# Mutating a minibinder against a BsuPI domain protein

The target is an intracellular proteinase inhibitor BsuPI domain-containing protein from Acidobacteriota.

Target sequence: MQRFVIAYLLLATITCTGVDAQINNPDKPTTTLLLSVRTDQHVYRMSDKIRMETQLLNTGSEDVYIWDWDLCWNFARGLSMHFAAPDGALAHGDFLFDCVPPPPKKGDVYAFIKLEPGRFYGIADEIKVTDVVSKPGEYDLSVTYKSSISSRFIKEFLNHDLVSRLQVWTMEQPTIEAPILRIVVKP

Starting binder: MSFEESVERHMERMRRLVRAYNRRHGTDIDVDFYVEEEFEFLVDRFGGNHKLFDEVAERNFRVFRRYVR

Predicted structure:
């Protein structure tokens, strides 16, 4: 069934690869992003504002390039923010995004943020409690990052020759999820 | 109107707008490709909520229209 089995390999999915010399292939570069979110408090009143800090960290061994429009103001592109009640009901309603990029100019490599291994990109925001929840309660705050551009988009529009040599985090890459934060909202 | 029909309507509106952008600015953006890529993203991110999707698509149209001017 599987065409490829290594004695030390733990089979995951058909899309996983084994390693020849080690369980991990030390010669293969690893590119991993870690997303974290912090708030200034864990308990708020409905009239309060939440100060949020979001960090996207490169935990891998090579440079990663992030399209800067994915990280623009108010979680408008690649970032997604949701408040959900413990029963799974979403509290988020009318938070709309303003980040709509202009059409790309061919060759615009400066549209990417270079994220070196061990470095992070930080985003600080202030959000009214009433913009993200409608009533007091306990909520799970979840934040995710998913690239809004495909590898095809990069090749055809932004910088076909130059960007094709770079490791860009694209739509084909996994969604990155921050650890869930519990937030309590009082009247 | 079904979600699929709504997506197609928003896409066609945006195609017309990108064609206008090309005329105004003398560019040659591949209209179908550009709009398909943008709506692949929007459907993936917002397609779970038809009302929210419509609001985001309409807002994106209005913001993009400012670039045509």
């Amino acid at each position: 069934m599987q065409r490829f089995v290594i004695a030390y390999l733990l089979l995951a999915t058909i899309t996983c690869t084994g390693v020849d010399a080690q369980i991990n292939n030390p010669d293969k570069p690893t590119t991993t992003l870690l997303l974290s979110v912090r708030t200034d408090q864990h308990v708020y009143r409905m009239s309060d504002k939440i100060r949020m800090e979001t960090q996207l960290l490169n935990t891998g061994s090579e440079d990663v390039y992030i399209w800067d429009w994915d990280l623009c103001w108010n979680f408008a592109r690649g970032l997604s923010m949701h408040f959900a009640a413990p029963d799974g009901a979403l509290a988020h309603g009318d938070f709309l995004f303003d980040c709509v990029p202009p059409p790309p100019k061919k060759g615009d490599v400066y549209a990417f943020i270079k994220l070196e291994p061990g470095r992070f990109y930080g985003i600080a925001d202030e959000i009214k409690v009433t913009d993200v929840v409608s009533k007091p309660g306990e909520y799970d705050l979840s934040v995710t990052y998913k690239s809004s551009i495909s590898s095809r988009f990069i090749k055809e529009f932004l910088n076909h020759d130059l960007v094709s040599r770079l490791q860009v985090w694209t739509m084909e890459q996994p969604t990155i999820e921050a650890p869930i934060l519990r937030i309590v909202v009082k009247p | 109107m079904s979600f699929e029909e709504s997506v197609e309507r928003h896409m066609e509106r945006m195609r017309r707008l990108v064609r206008a952008y090309n005329r105004r600015h003398g560019t040659d953006i591949d209209v179908d490709f550009y709009v398909e890529e943008e709506f692949e993203f929007l459907v993936d991110r917002f397609g779970g909520n038809h009302k929210l999707f419509d609001e985001v698509a309409e807002r994106n149209f209005r913001v993009f229209r400012r670039y045509v001017r």

Every structure and change in binding here is computed rather than measured.

## Y to I at position 67

Q: Would Y to I at binder position 67 change how the starting design binds?

A: Yes, predicted binding weakens. Y67 hydrogen-bonds to the backbone of target V100 and lies against P101 and P102. With isoleucine, the binder cannot be placed reliably, perhaps because it lacks both the ring and the donor.

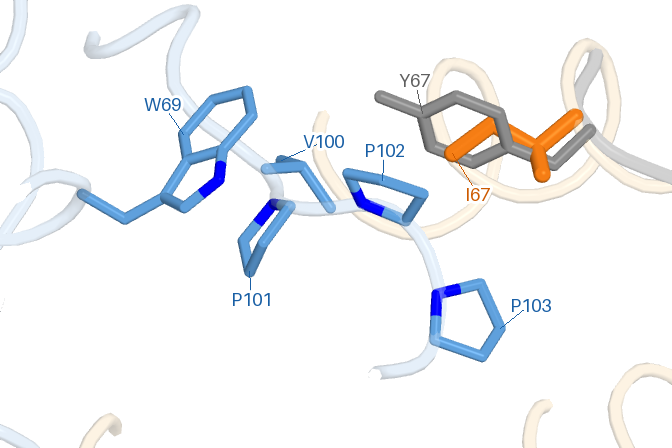
Y to I at position 67, overlaid on the earlier pose, with the old side chain gray, the new orange, and target residues including V100, P101 and P102 blue. Here and below, any dashes link polar atoms that lie close in one sampled model; the discussion ignores those that don't recur across predictions.

## R to L at position 45

Q: Does R to L at position 45 gain or lose affinity against the incumbent, our best design so far?

A: It loses predicted affinity. R45 hydrogen-bonds to the target backbone at F75, R77 and L79. Leucine's side chain cannot do that, which may explain why no dependable complex emerges.

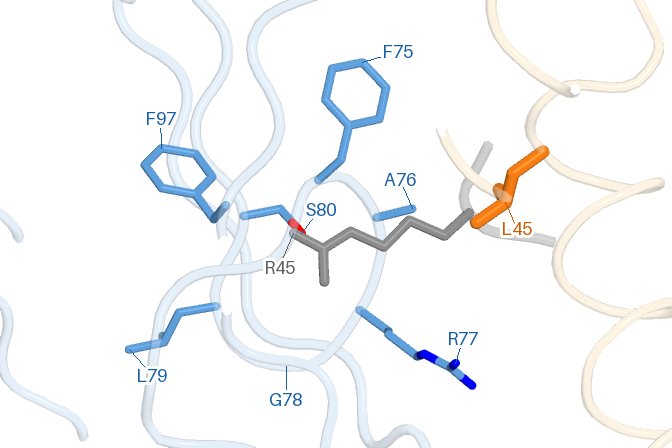
R to L at position 45, with target F75, R77 and L79.

## F to P at position 41

Q: If we skip F to P at position 41, do we miss a better binder?

A: No, modelled binding is about the same. Packing shifts from target R77 and S148 to A76. Proline usually strains a helix, but new contacts, including a salt bridge from binder D30 to target R152, may compensate.

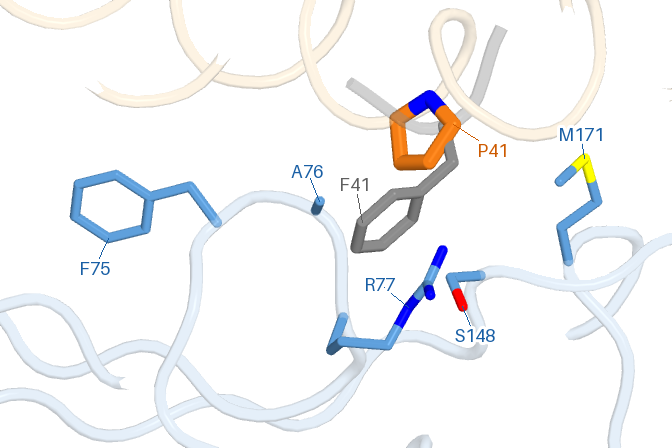
F to P at position 41, with target A76, R77 and S148.

## Y to F at position 21

Q: With Y to F at position 21, would the binder hold on more firmly?

A: No, its expected grip is much as before. Both rings rest on target P103, suggesting that the hydroxyl is dispensable.

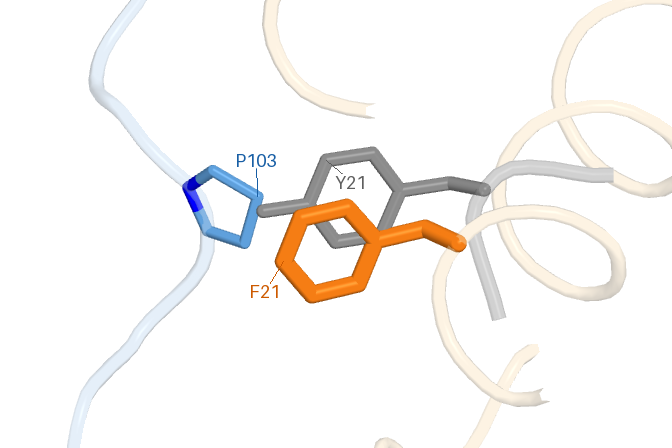
Y to F at position 21, with target P103.

## R to F at position 45

Q: Is R to F at position 45 predicted to strengthen binding?

A: No, it appears to weaken it, leaving the binder's placement uncertain. Greasy bulk seems a poor substitute for arginine's hydrogen bonds to the target backbone.

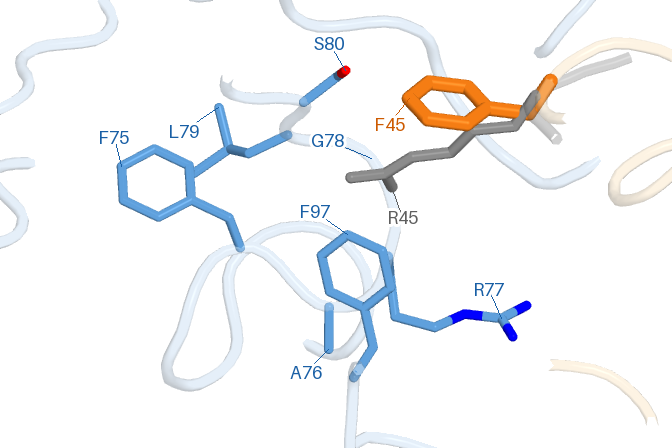
R to F at position 45, overlaid on the earlier pose, with target F75, R77 and L79.

## Y to W at position 67

Q: Would Y to W at position 67 make a stronger or a weaker candidate?

A: Neither; the predictions are comparable. Tryptophan keeps the hydrogen bond to target V100 and the contact with P102, though not P101. Unlike isoleucine, it offers a ring and a donor, which probably suit this site.

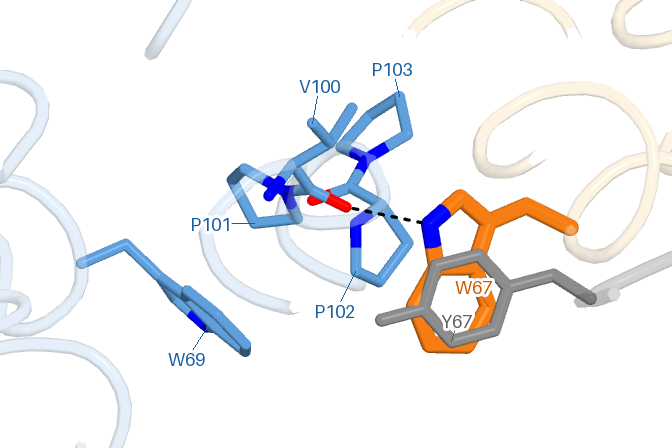
Y to W at position 67, with target V100, P101 and P102.

## R to Q at position 59

Q: Would R to Q at position 59 bind any differently from the incumbent, still the starting design?

A: Yes, far more strongly in the prediction, and it becomes the incumbent. Arginine's salt bridge to target D98 gives way to hydrogen bonds with the backbone of F95 and F97, plus packing against L96 and F97. The shorter, neutral amide, both donor and acceptor, seems to match this loop better.

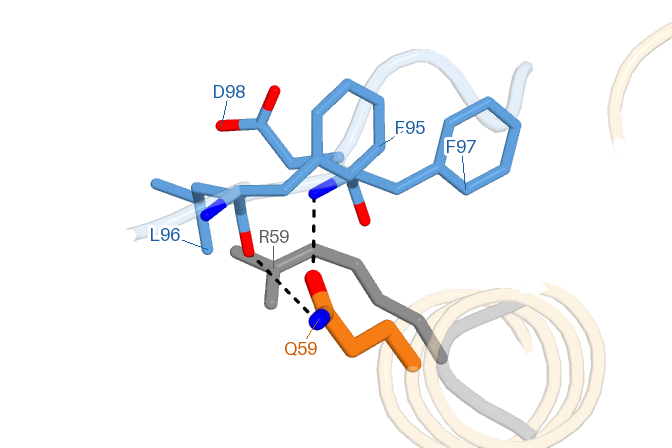
R to Q at position 59, with target F95 through D98.

## F to Y at position 46

Q: Does F to Y at position 46 gain or lose affinity?

A: Computed affinity falls. The ring leaves target F97 for D94, possibly because the added hydroxyl sits poorly in a nonpolar contact.

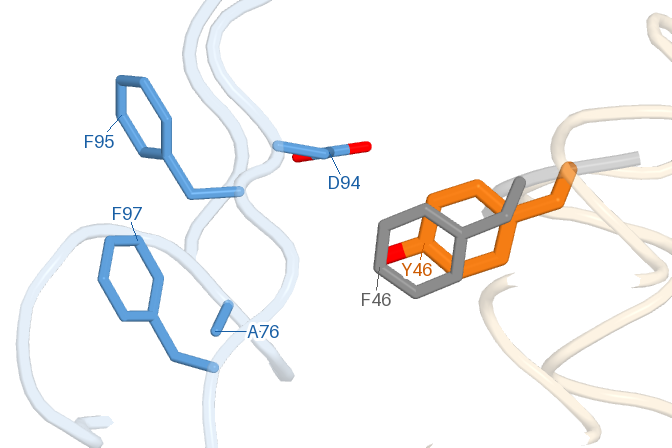
F to Y at position 46, with target D94 and F97.

## Y to M at position 34

Q: Suppose we drop Y to M at position 34. Are we overlooking a better binder?

A: No, predicted binding declines sharply, with no convincing docked arrangement. Y34 nestles against target P103, F153 and F157, and flexible methionine presumably cannot replace a flat ring there.

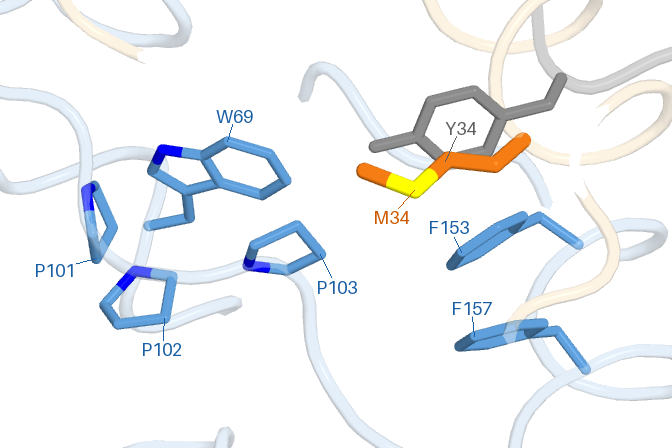
Y to M at position 34, with target P103, F153 and F157.

## I to A at position 29

Q: Given I to A at position 29, would the binder grip more firmly?

A: Yes, the modelled hold is firmer, giving a new incumbent. This loop residue keeps target P103 but releases F157. Binder Y21 now reaches target P102, and binder R66 pairs with target D98, although binder Q59 loses its bond to target F97. A smaller side chain may let the interface settle differently.

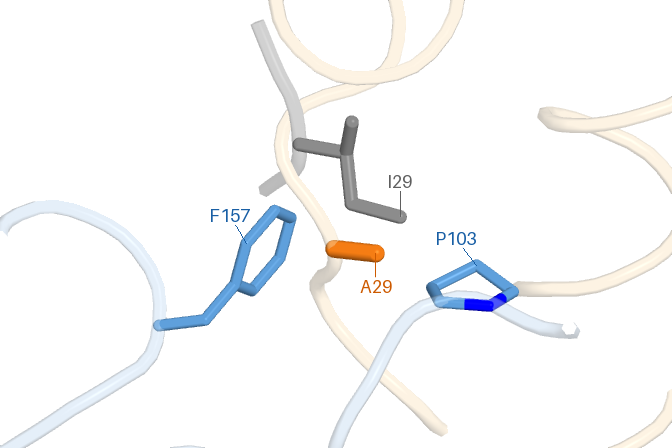
I to A at position 29, with target P103 and F157.

## E to L at position 37

Q: Is E to L at position 37 predicted to tighten binding?

A: No, binding appears far weaker, and no reliable complex is found. E37 hydrogen-bonds to target S150, forms a salt bridge with R152 and touches F153. Leucine can make neither polar interaction, a likely reason.

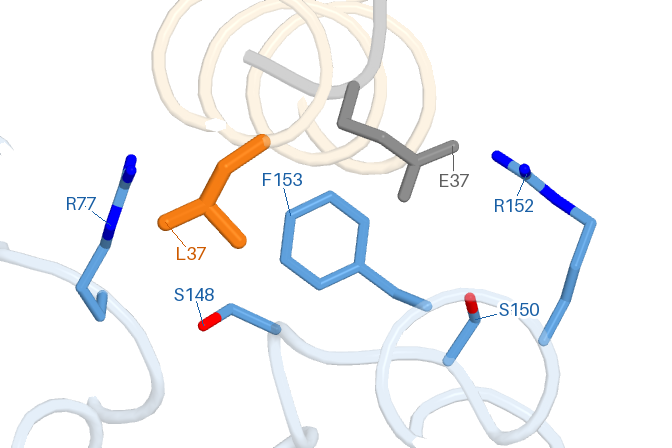
E to L at position 37, with target S150, R152 and F153.

## Y to W at position 21

Q: Does Y to W at position 21 give a stronger or a weaker candidate?

A: Weaker, the prediction suggests. Both rings contact target P102 and P103, but binder Y67 loses target P101. The larger ring may disturb neighbouring packing, though the contacts alone do not settle this.

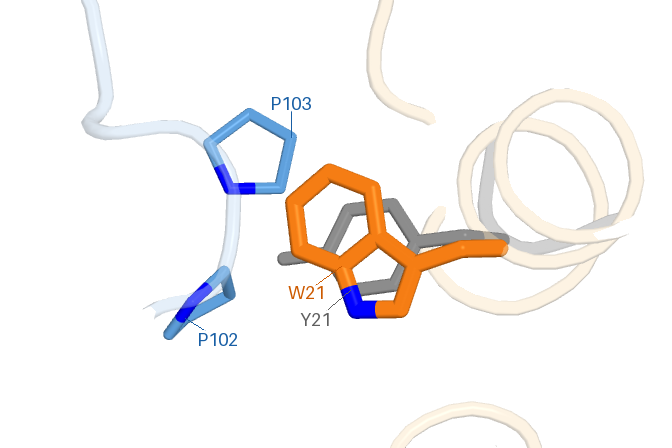
Y to W at position 21, with target P102 and P103.

## E to N at position 37

Q: Would E to N at position 37 make any difference to binding?

A: Yes, predicted binding strengthens, and this variant takes over as incumbent. Asparagine gives up the salt bridge to target R152, keeps the S150 bond and F153 contact, and adds hydrogen bonds to the backbone of S148 and S150. Binder Q59 also regains its bond to target F97. These gains seem to outweigh the lost charge pair.

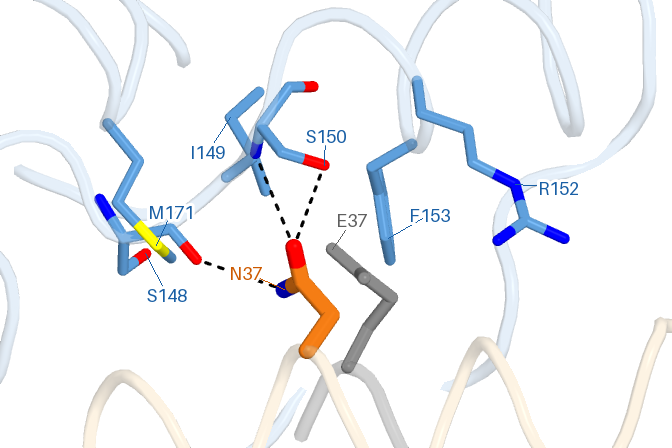
E to N at position 37, with target S148, S150, R152 and F153.

## R to I at position 45

Q: Does R to I at position 45 raise or lower affinity?

A: It lowers computed affinity greatly. Isoleucine touches target K146, abandoning the R77 backbone bond and S80 contact, and gains elsewhere do not compensate. As with leucine and phenylalanine, the missing donor probably matters.

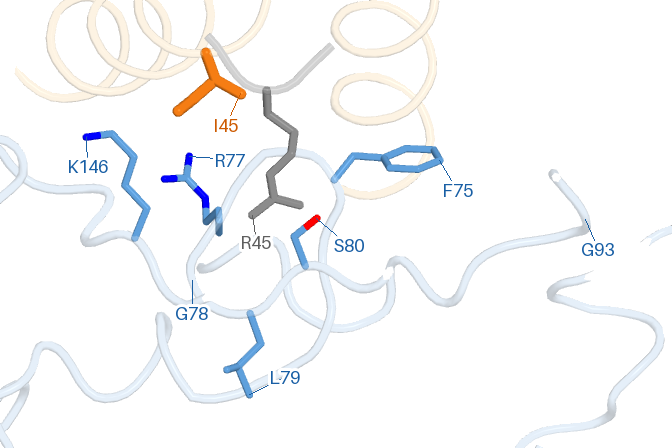
R to I at position 45, with target R77, S80 and K146.

## V to I at position 18

Q: Would leaving out V to I at position 18 cost us a better binder?

A: No, expected binding drops steeply. Valine has no consistent target contact, and isoleucine only grazes target P103. Yet binder Q59 and R66 lose their polar links to target F97 and D98, so the extra bulk may shift the binder's helices.

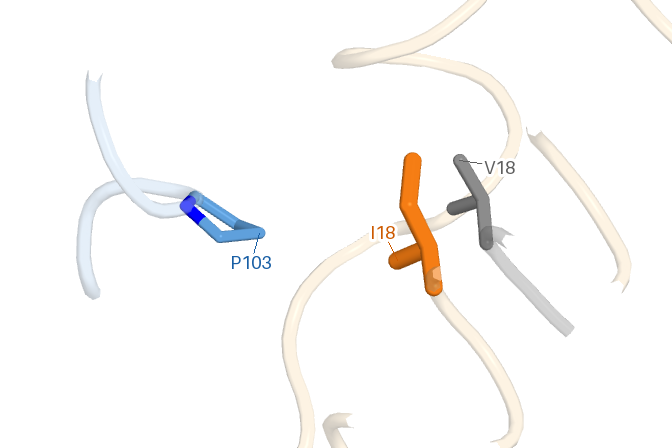
V to I at position 18, with target P103.

## N to Q at position 37

Q: With N to Q at position 37, would the hold be firmer?

A: No, it is predicted to be about as firm, so N37 stays. Glutamine keeps the backbone bonds to target S148 and S150, loses the S150 side-chain bond and reaches F157. Either amide seems to serve.

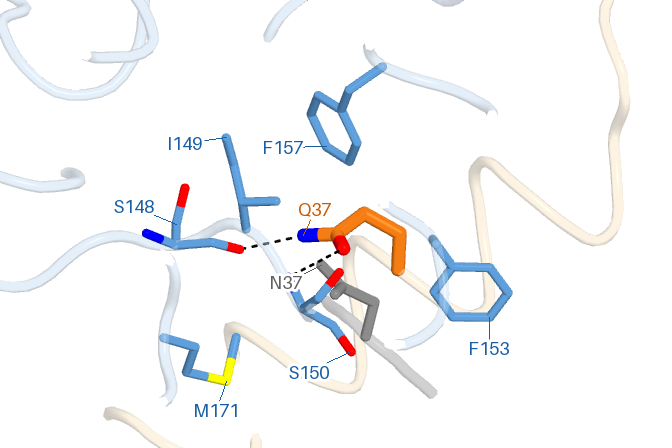
N to Q at position 37, with target S148, S150 and F157.

## V to I at position 63

Q: Is the variant with V to I at position 63 predicted to bind more strongly?

A: No, it appears to bind far more weakly. Valine fits against target D98 and V100, while isoleucine retains only V100. Binder Q59 also loses its bond to target F97, suggesting that the added carbon pushes this loop away.

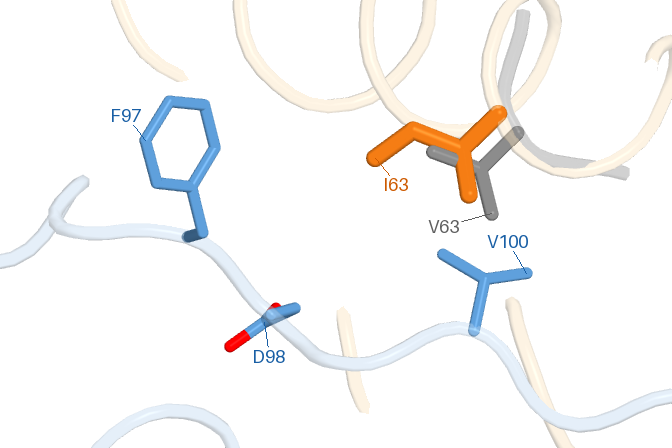
V to I at position 63, with target F97, D98 and V100.

## What this target wants

The best design combines R to Q at position 59, I to A at position 29 and E to N at position 37. It is predicted to bind far better than the start, with a confidently modelled interface.

Final binder: MSFEESVERHMERMRRLVRAYNRRHGTDADVDFYVENEFEFLVDRFGGNHKLFDEVAEQNFRVFRRYVR

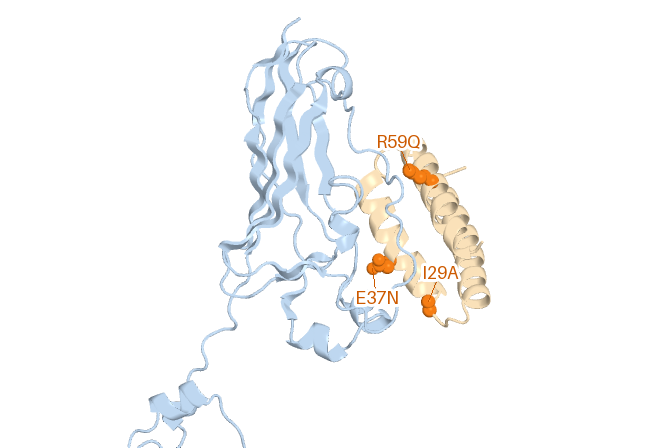
The final complex, target pale blue and binder pale orange, with the mutated side chains as orange spheres.

The predictions favor side chains that hydrogen-bond to the target's loop backbones: binder Q59 to target F97, an amide at binder position 37 to target S148 and S150, and binder R45 to target R77.

Along the target's V100 to P103 stretch, they favor binder aromatics: tyrosine at 34, tyrosine or tryptophan at 67, and tyrosine or phenylalanine at 21. Small residues suit the binder elsewhere, with alanine at 29 and valine at 18 and 63.

They disfavor nonpolar replacements at binder positions 37 and 45, ring removal at 34 and 67, a hydroxyl at 46, and extra bulk at 18, 21 and 63.